A minibinder for a NinB family protein

The binder covers a helical face near the C-terminus of its target, a NinB family protein from Burkholderiales, together with the loop and short helix that follow. This surface mixes acidic side chains with aromatic and aliphatic ones.

Target sequence: MAKQVFHLVNDAVRRNARQAILNAPEGYMCDISPPTKKRIQEEKYHAMIGDIAKQVDLIGCRRSAEDAKRLLIDAFARVMREAGTPLRQEGRILPSLDGSGFVQLGIQSRKFTVKEASEFIEYLYAFGSERGVFWSERVDIPEWVK

Starting binder, 91 residues: MRRYERFIKKYGRKKAVKLFKRLSEAALEAAKEGKPSSHAEASKIIIELLSEEGGITREDVIQLLFMNVFRTKEDAEAFVDYVIEKYEKNR

Predicted starting complex, target first:
């Protein structure tokens, strides 16, 4: 049986995790651990991509988060190549079937190394900050400042 | 790109970008942990920025924190002023 994984971000997931524990066969183990660094990074840059998609026109208009992700990953890959530190996946770019443009294949952000994801987050901070993006990750001021 | 032009002009794009991430993440961590000691890294960065000659102002830092860290400009301002006041008391 594949291991069940619950990321405890809301009450619905917590309830699902509780049910899984209650239904688990006798002798099963339950591990509760902090998220991995790669998962923390993945959640962060996906949120940042979404923020950019909502607030910035990309190639003339607002785009879906999915399209913004593809455009931003392509732009990032090009910057890394120019810097002499190309991504491990190396962007695969093919002409569109009608020859009018290009289709990027093969760079999946979930396969970024920890270092590549850190560089991608840096890239997104710069991209969004230059364009006036307000990040959804923002928080209230802590009580000890008041 | 006017909002961050002073950072880029002073530090160059590469270093300015690393600074954006470093400060933003340090301040987010401080706010989320809720401990007074958790602000040490963010405070260090802010004081270094404001102490250097060459044009990074209090408002520049407030704007960066407002965009990246705090939901309101008033909260960003309060955080920066807290840091400045603590530094001045400990000079």
């Amino acid at each position: 049986m594949a291991k069940q994984v619950f990321h405890l971000v809301n009450d619905a997931v917590r309830r699902n995790a509780r049910q899984a524990i209650l239904n688990a066969p006798e002798g099963y183990m339950c591990d509760i651990s902090p998220p991995t660094k790669k998962r923390i990074q993945e959640e962060k840059y996906h949120a940042m991509i979404g923020d950019i998609a909502k607030q910035v026109d990309l190639i003339g208009c607002r785009r879906s988060a999915e399209d913004a992700k593809r455009l931003l990953i392509d732009a990032f890959a090009r910057v890394m190549r120019e810097a002499g530190t190309p991504l491990r996946q190396e962007g695969r770019i093919l002409p569109s079937l009608d020859g009018s443009g290009f289709v990027q294949l093969g760079i999946q952000s979930r396969k970024f190394t920890v270092k590549e994801a850190s560089e991608f987050i840096e890239y997104l901070y710069a991209f969004g900050s230059e364009r006036g993006v307000f990040w959804s990750e923002r928080v209230d001021i802590p009580e000890w400042v008041k | 790109m006017r909002r961050y032009e002073r950072f880029i002009k002073k530090y160059g794009r590469k270093k300015a970008v690393k600074l954006f991430k470093r400060l933003s993440e340090a301040a987010l961590e401080a706010a989320k942990e809720g401990k007074p000691s958790s602000h040490a890294e963010a405070s260090k960065i802010i004081i270094e920025l404001l102490s250097e000659e060459g044009g990074i102002t209090r408002e520049d830092v407030i704007q960066l924190l407002f965009m990246n860290v705090f939901r309101t400009k008033e909260d960003a301002e309060a955080f920066v002023d807290y840091v400045i006041e603590k530094y001045e008391k400990n000079r």

All structures and effects on binding described here come from computation, not experiment. Each variant places one binder mutation in the running best, which is initially the starting design.

How would you characterise the effect of glycine 34 to tryptophan on binding?

Result: Unfavourable; predicted binding suffers. The binder's loop residue Gly34 hydrogen bonds through its backbone to target Trp144, whereas the variant cannot be placed reliably on the target. The loop may need glycine's flexibility or small size.

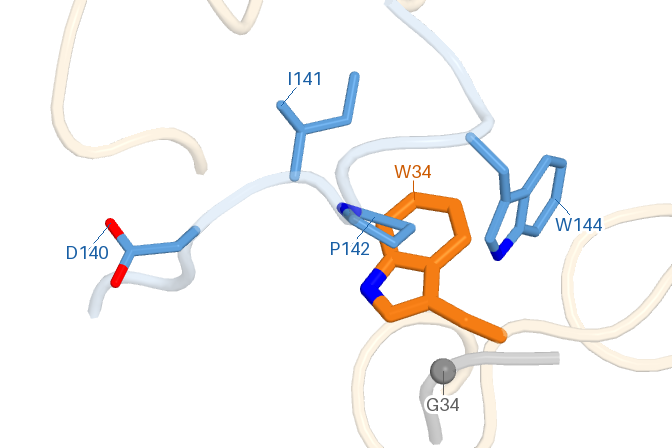
Glycine 34 to tryptophan near target Pro142 and Trp144, with the old residue gray, the new orange and the target's residues blue. In every panel, a dashed line is a polar contact in that particular model; the text goes by what most predictions agree on, which may be fewer bonds.

Would lysine 21 to arginine likely compromise the binder's hold?

Result: Yes, the predicted hold weakens greatly. Lys21, on binder helix 2, lies against target Ile121, Glu122 and Tyr125, and no dependable complex emerges with arginine. Since the charge is conserved, the broader tip may be the problem.

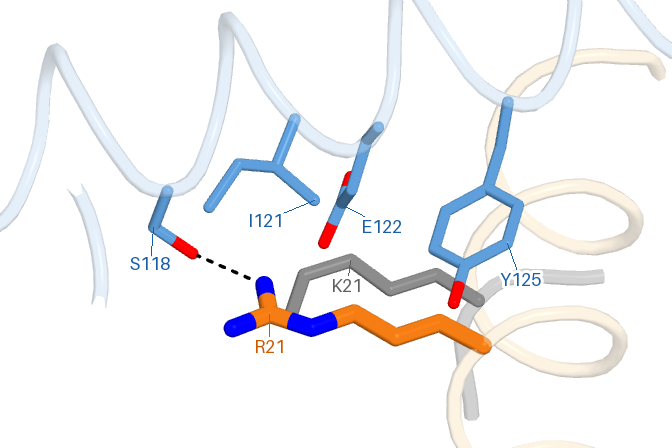
Lysine 21 to arginine beside target Ile121, Glu122 and Tyr125.

Is phenylalanine 66 to leucine beneficial, detrimental or neutral?

Result: Strongly detrimental in the prediction. On binder helix 4, Phe66 rests against target Phe134 while its backbone hydrogen bonds to target Arg138. Leucine leaves the binding arrangement uncertain, suggesting that it cannot replace the aromatic packing.

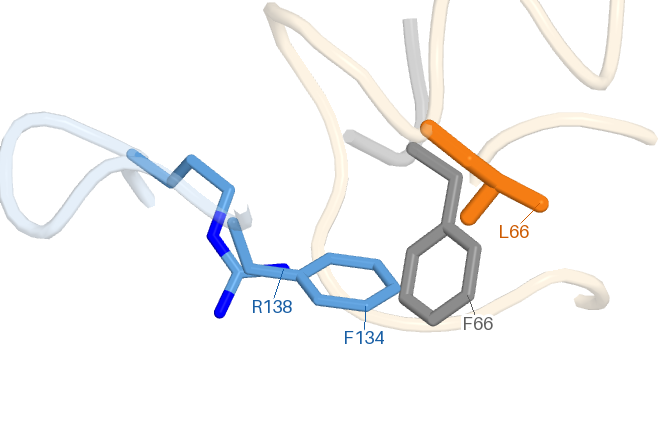
Phenylalanine 66 to leucine, overlaid on the earlier pose, near target Phe134 and Arg138.

What effect does asparagine 68 to leucine have on binding?

Result: Very unfavourable; computed binding falls sharply. Asn68 of binder helix 4 touches target Tyr125 and Trp135 and hydrogen bonds to the latter. Leucine's side chain cannot form that bond, which may explain why the variant finds no convincing fit.

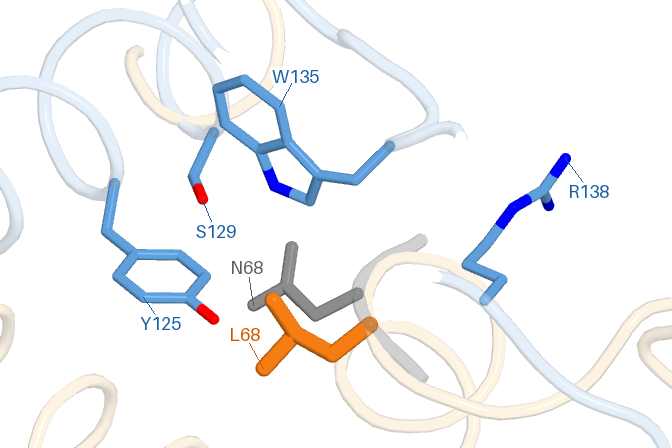
Asparagine 68 to leucine, overlaid on the earlier pose, near target Tyr125 and Trp135.

Is arginine 13 to lysine likely to loosen the binder's hold?

Result: Yes, a looser hold is expected. Arg13 on binder helix 2 forms a salt bridge with target Glu130, while the variant's placement is unresolved. Lysine keeps the charge but may lack the necessary reach or geometry.

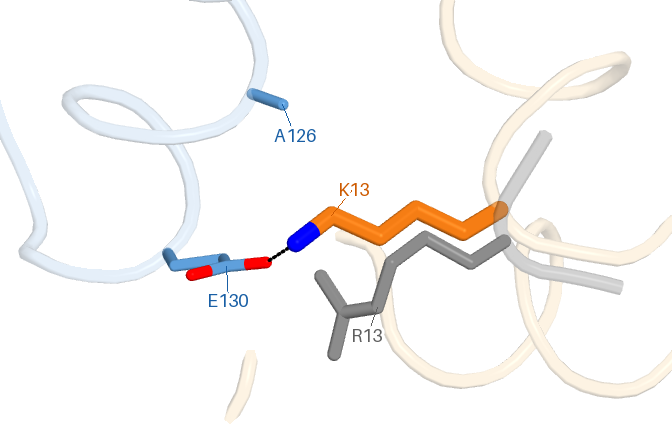
Arginine 13 to lysine beside target Ala126 and Glu130.

Which label suits histidine 39 to tyrosine: beneficial, detrimental or neutral?

Result: Beneficial as modelled, and this variant becomes the running best. His39 on binder helix 3 contacts target Trp144; tyrosine keeps that contact and adds target Pro142. Its larger ring plausibly covers this nonpolar patch better. Elsewhere, binder Lys21 gains a salt bridge to target Glu122, and binder Glu25 loses one to target Lys44.

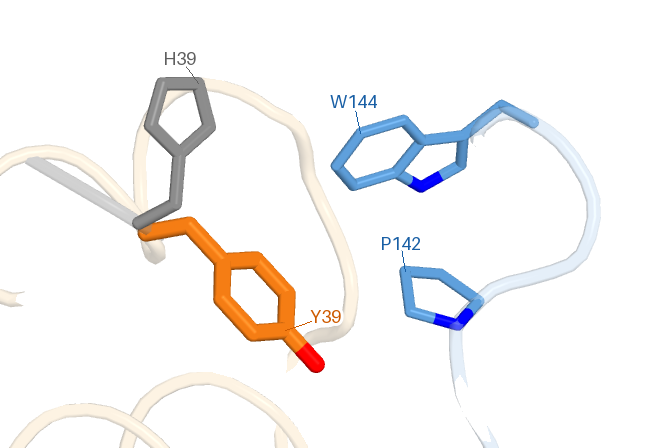
Histidine 39 to tyrosine beside target Pro142 and Trp144.

How does phenylalanine 20 to methionine affect binding?

Result: Favourably; predicted binding improves, and the mutation is carried forward. Phe20 on binder helix 2 meets target Ser129, while methionine touches both Ser129 and Tyr125. A less bulky side chain may settle more easily against this target helix.

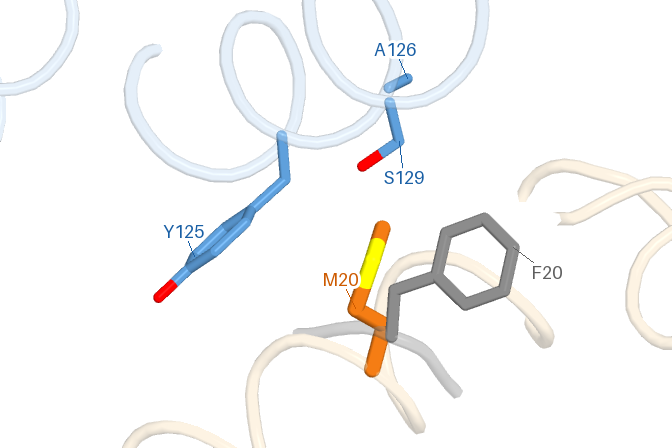
Phenylalanine 20 to methionine near target Tyr125 and Ser129.

Would arginine 71 to histidine compromise the binder's grip?

Result: Unlikely; the modelled grip stays about the same, and arginine remains. In a binder loop, Arg71 hydrogen bonds to the backbone of target Arg138 and Val139 and forms a salt bridge with target Asp140. Histidine still touches Arg138 and hydrogen bonds to Asp140. New contacts from binder Leu28 and Met67 to Arg138 may help offset the losses.

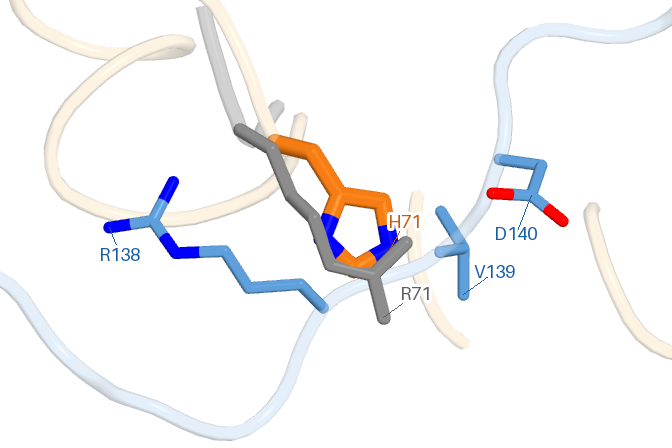
Arginine 71 to histidine beside target Arg138, Val139 and Asp140.

Would you call arginine 3 to tyrosine beneficial, detrimental or neutral?

Result: Beneficial for predicted binding, so it joins the running best. Arg3 on binder helix 1 only grazes target Gly132 and Phe134, whereas tyrosine hydrogen bonds to target Ser129. That bond may outweigh the loss of binder Lys21's polar links to target Ser118 and Glu122.

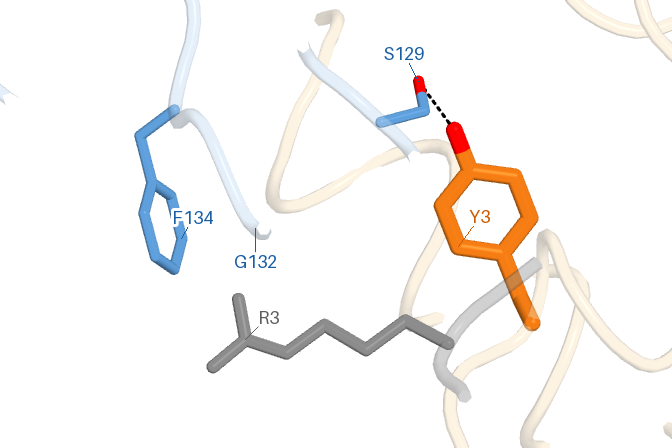
Arginine 3 to tyrosine near target Ser129, Gly132 and Phe134.

How would you describe the effect of lysine 21 to histidine?

Result: Unfavourable; computed binding weakens. Binder Lys21 spans target Ile121, Glu122 and Tyr125, but histidine reaches only Tyr125. Together with the arginine variant, this suggests a site suited to a long, slender side chain.

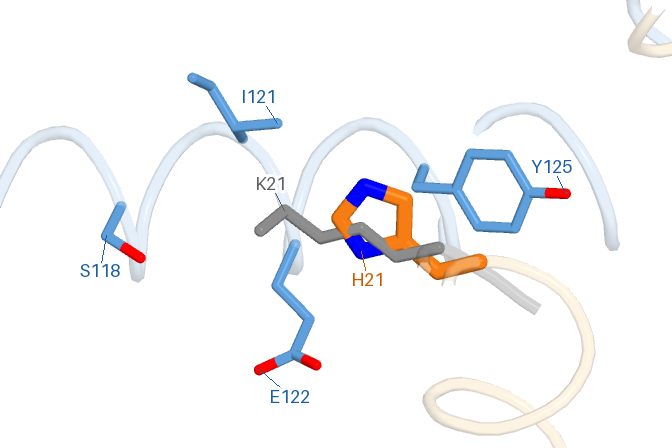
Lysine 21 to histidine beside target Ile121, Glu122 and Tyr125.

Would glutamate 25 to alanine likely weaken the hold on the target?

Result: Yes, the predicted loss is large. Glu25 on binder helix 2 now only brushes target Lys44, Ile121 and Tyr125, yet alanine yields no trustworthy complex. Such light contacts do not explain an effect of this size.

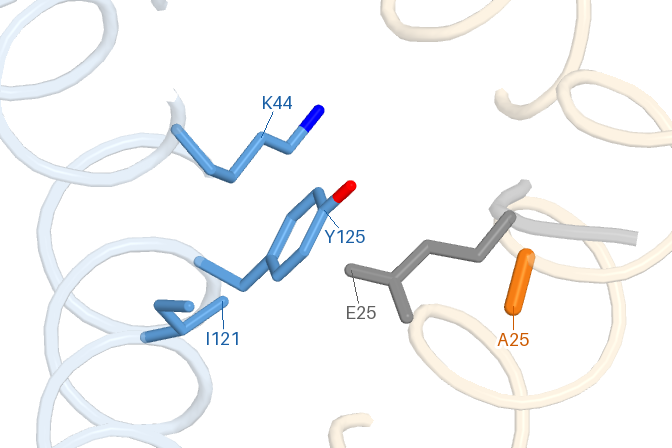
Glutamate 25 to alanine, overlaid on the earlier pose, near target Lys44, Ile121 and Tyr125.

Is tyrosine 82 to glutamine beneficial, detrimental or neutral?

Result: Highly detrimental as computed. Tyr82 on binder helix 5 covers target Trp144 and Val145, while glutamine retains only Val145. The missing aromatic contact is a likely cause, although binder Asp75 also loses its salt bridge to target Lys146.

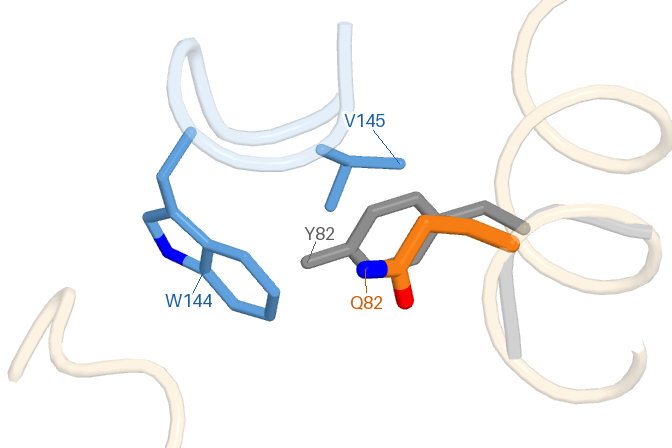
Tyrosine 82 to glutamine beside target Trp144 and Val145.

What does phenylalanine 79 to leucine do to binding?

Result: Predicted binding is essentially unaltered, and phenylalanine stays. Phe79 on binder helix 5 makes only glancing contact with target Ile141 and Val145, and leucine nestles against Ile141. A ring appears unnecessary here.

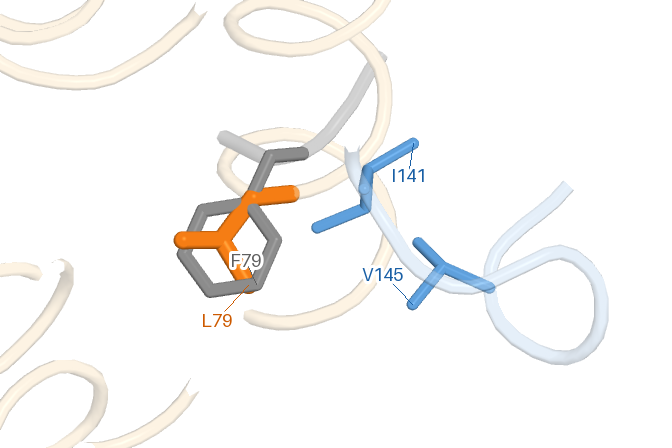
Phenylalanine 79 to leucine near target Ile141 and Val145.

Is asparagine 68 to glutamine likely to compromise the hold?

Result: Yes, severely, according to the prediction. Binder Gln68 touches target Tyr125 and Trp135 but lacks asparagine's hydrogen bond to Trp135. As with leucine, losing that bond may be decisive; the extra methylene probably misplaces the amide.

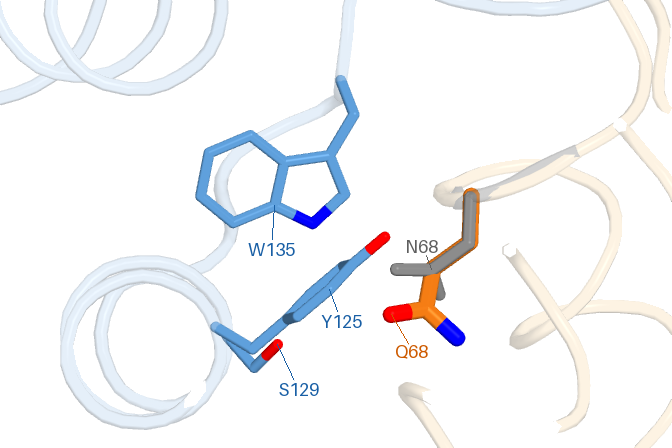
Asparagine 68 to glutamine beside target Tyr125 and Trp135.

Which label fits methionine 67 to leucine: beneficial, detrimental or neutral?

Result: Detrimental to modelled binding. On binder helix 4, both residues contact target Phe134 and share a backbone hydrogen bond with target Trp135, but only methionine reaches target Gly132. Its longer, unbranched chain may follow this loop better.

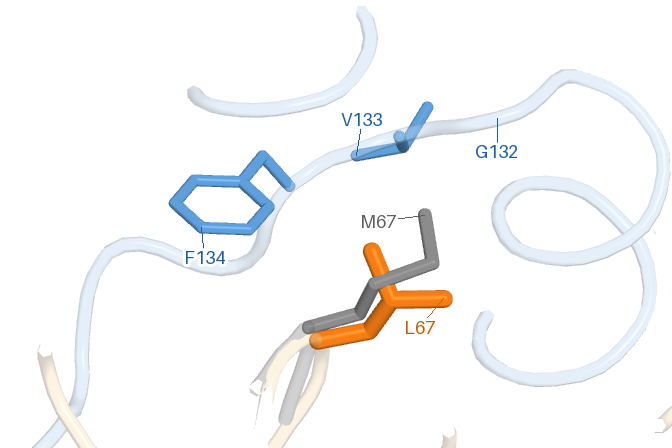
Methionine 67 to leucine near target Gly132, Val133 and Phe134.

How would you characterise the effect of leucine 28 to tyrosine?

Result: Very unfavourable; predicted binding suffers greatly. Leu28 on binder helix 2 sits against target Val139, and with tyrosine the binder has no well-defined position. The larger ring may crowd the target's loop.

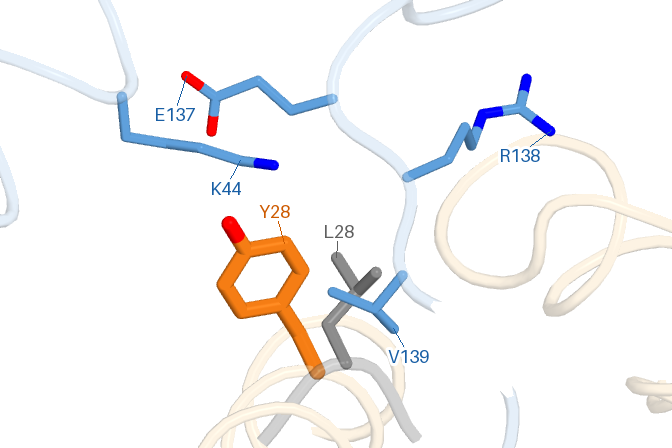
Leucine 28 to tyrosine near target Glu137, Arg138 and Val139.

Would methionine 20 to asparagine loosen the binder's grip?

Result: Unlikely; the expected grip is much the same, and methionine is retained. In the running best, binder Met20 leans on target Tyr125, while asparagine instead hydrogen bonds to target Ser129. One interaction seems to substitute for the other, and both residues are smaller than the original phenylalanine.

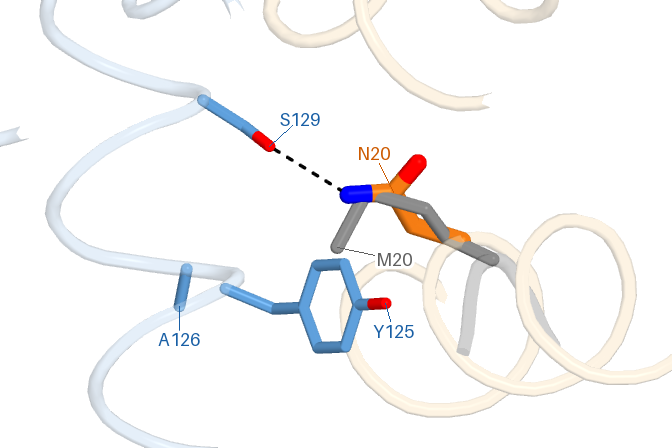
Methionine 20 to asparagine beside target Tyr125 and Ser129.

Is tyrosine 4 to asparagine beneficial, detrimental or neutral?

Result: Detrimental in the model. Tyr4 on binder helix 1 lies across target Ala126, Ser129 and Glu130. Asparagine, probably too short, makes no lasting contact, and binder Arg71 also loses its hydrogen bonds to the target backbone.

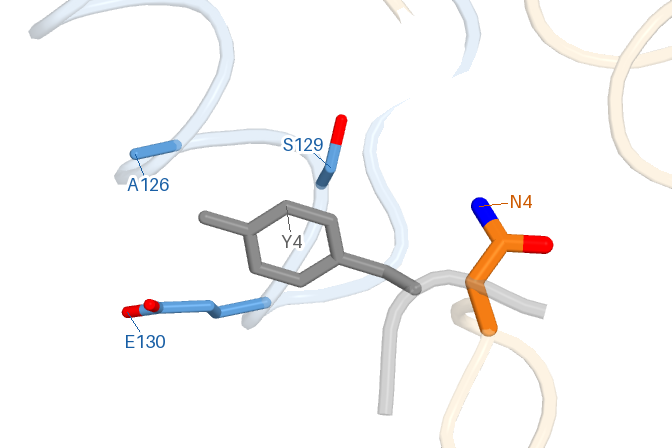
Tyrosine 4 to asparagine near target Ala126, Ser129 and Glu130.

The best design overall combines histidine 39 to tyrosine, phenylalanine 20 to methionine and arginine 3 to tyrosine. It is predicted to bind far better than the start, with a confidently modelled interface.

Final sequence: MRYYERFIKKYGRKKAVKLMKRLSEAALEAAKEGKPSSYAEASKIIIELLSEEGGITREDVIQLLFMNVFRTKEDAEAFVDYVIEKYEKNR

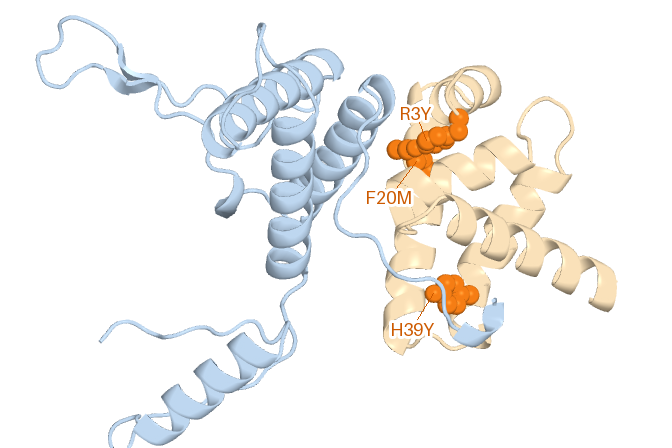
The whole final complex, with the target pale blue, the binder pale orange and the side chains that differ from the start as orange spheres.

Along the target helix from Ile121 to Glu130, the predictions favour a binder with tyrosines at 3 and 4, arginine at 13, lysine at 21, and methionine or asparagine at 20. Against the target's loop, they favour binder Leu28, Phe66 and Met67 for packing and Asn68 for its hydrogen bond, alongside backbone pairing. Around target Trp144, they favour binder tyrosines at 39 and 82 and glycine at 34. Binder Glu25 is also worth keeping despite its sparse contacts, while position 71 tolerates histidine and 79 tolerates leucine.

The predictions argue against adding bulky rings at binder positions 28 and 34 or removing them at 4, 66 and 82. They also disfavour the seemingly conservative swaps at 13, 21, 67 and 68, where length and shape appear to matter even when charge or polarity is preserved.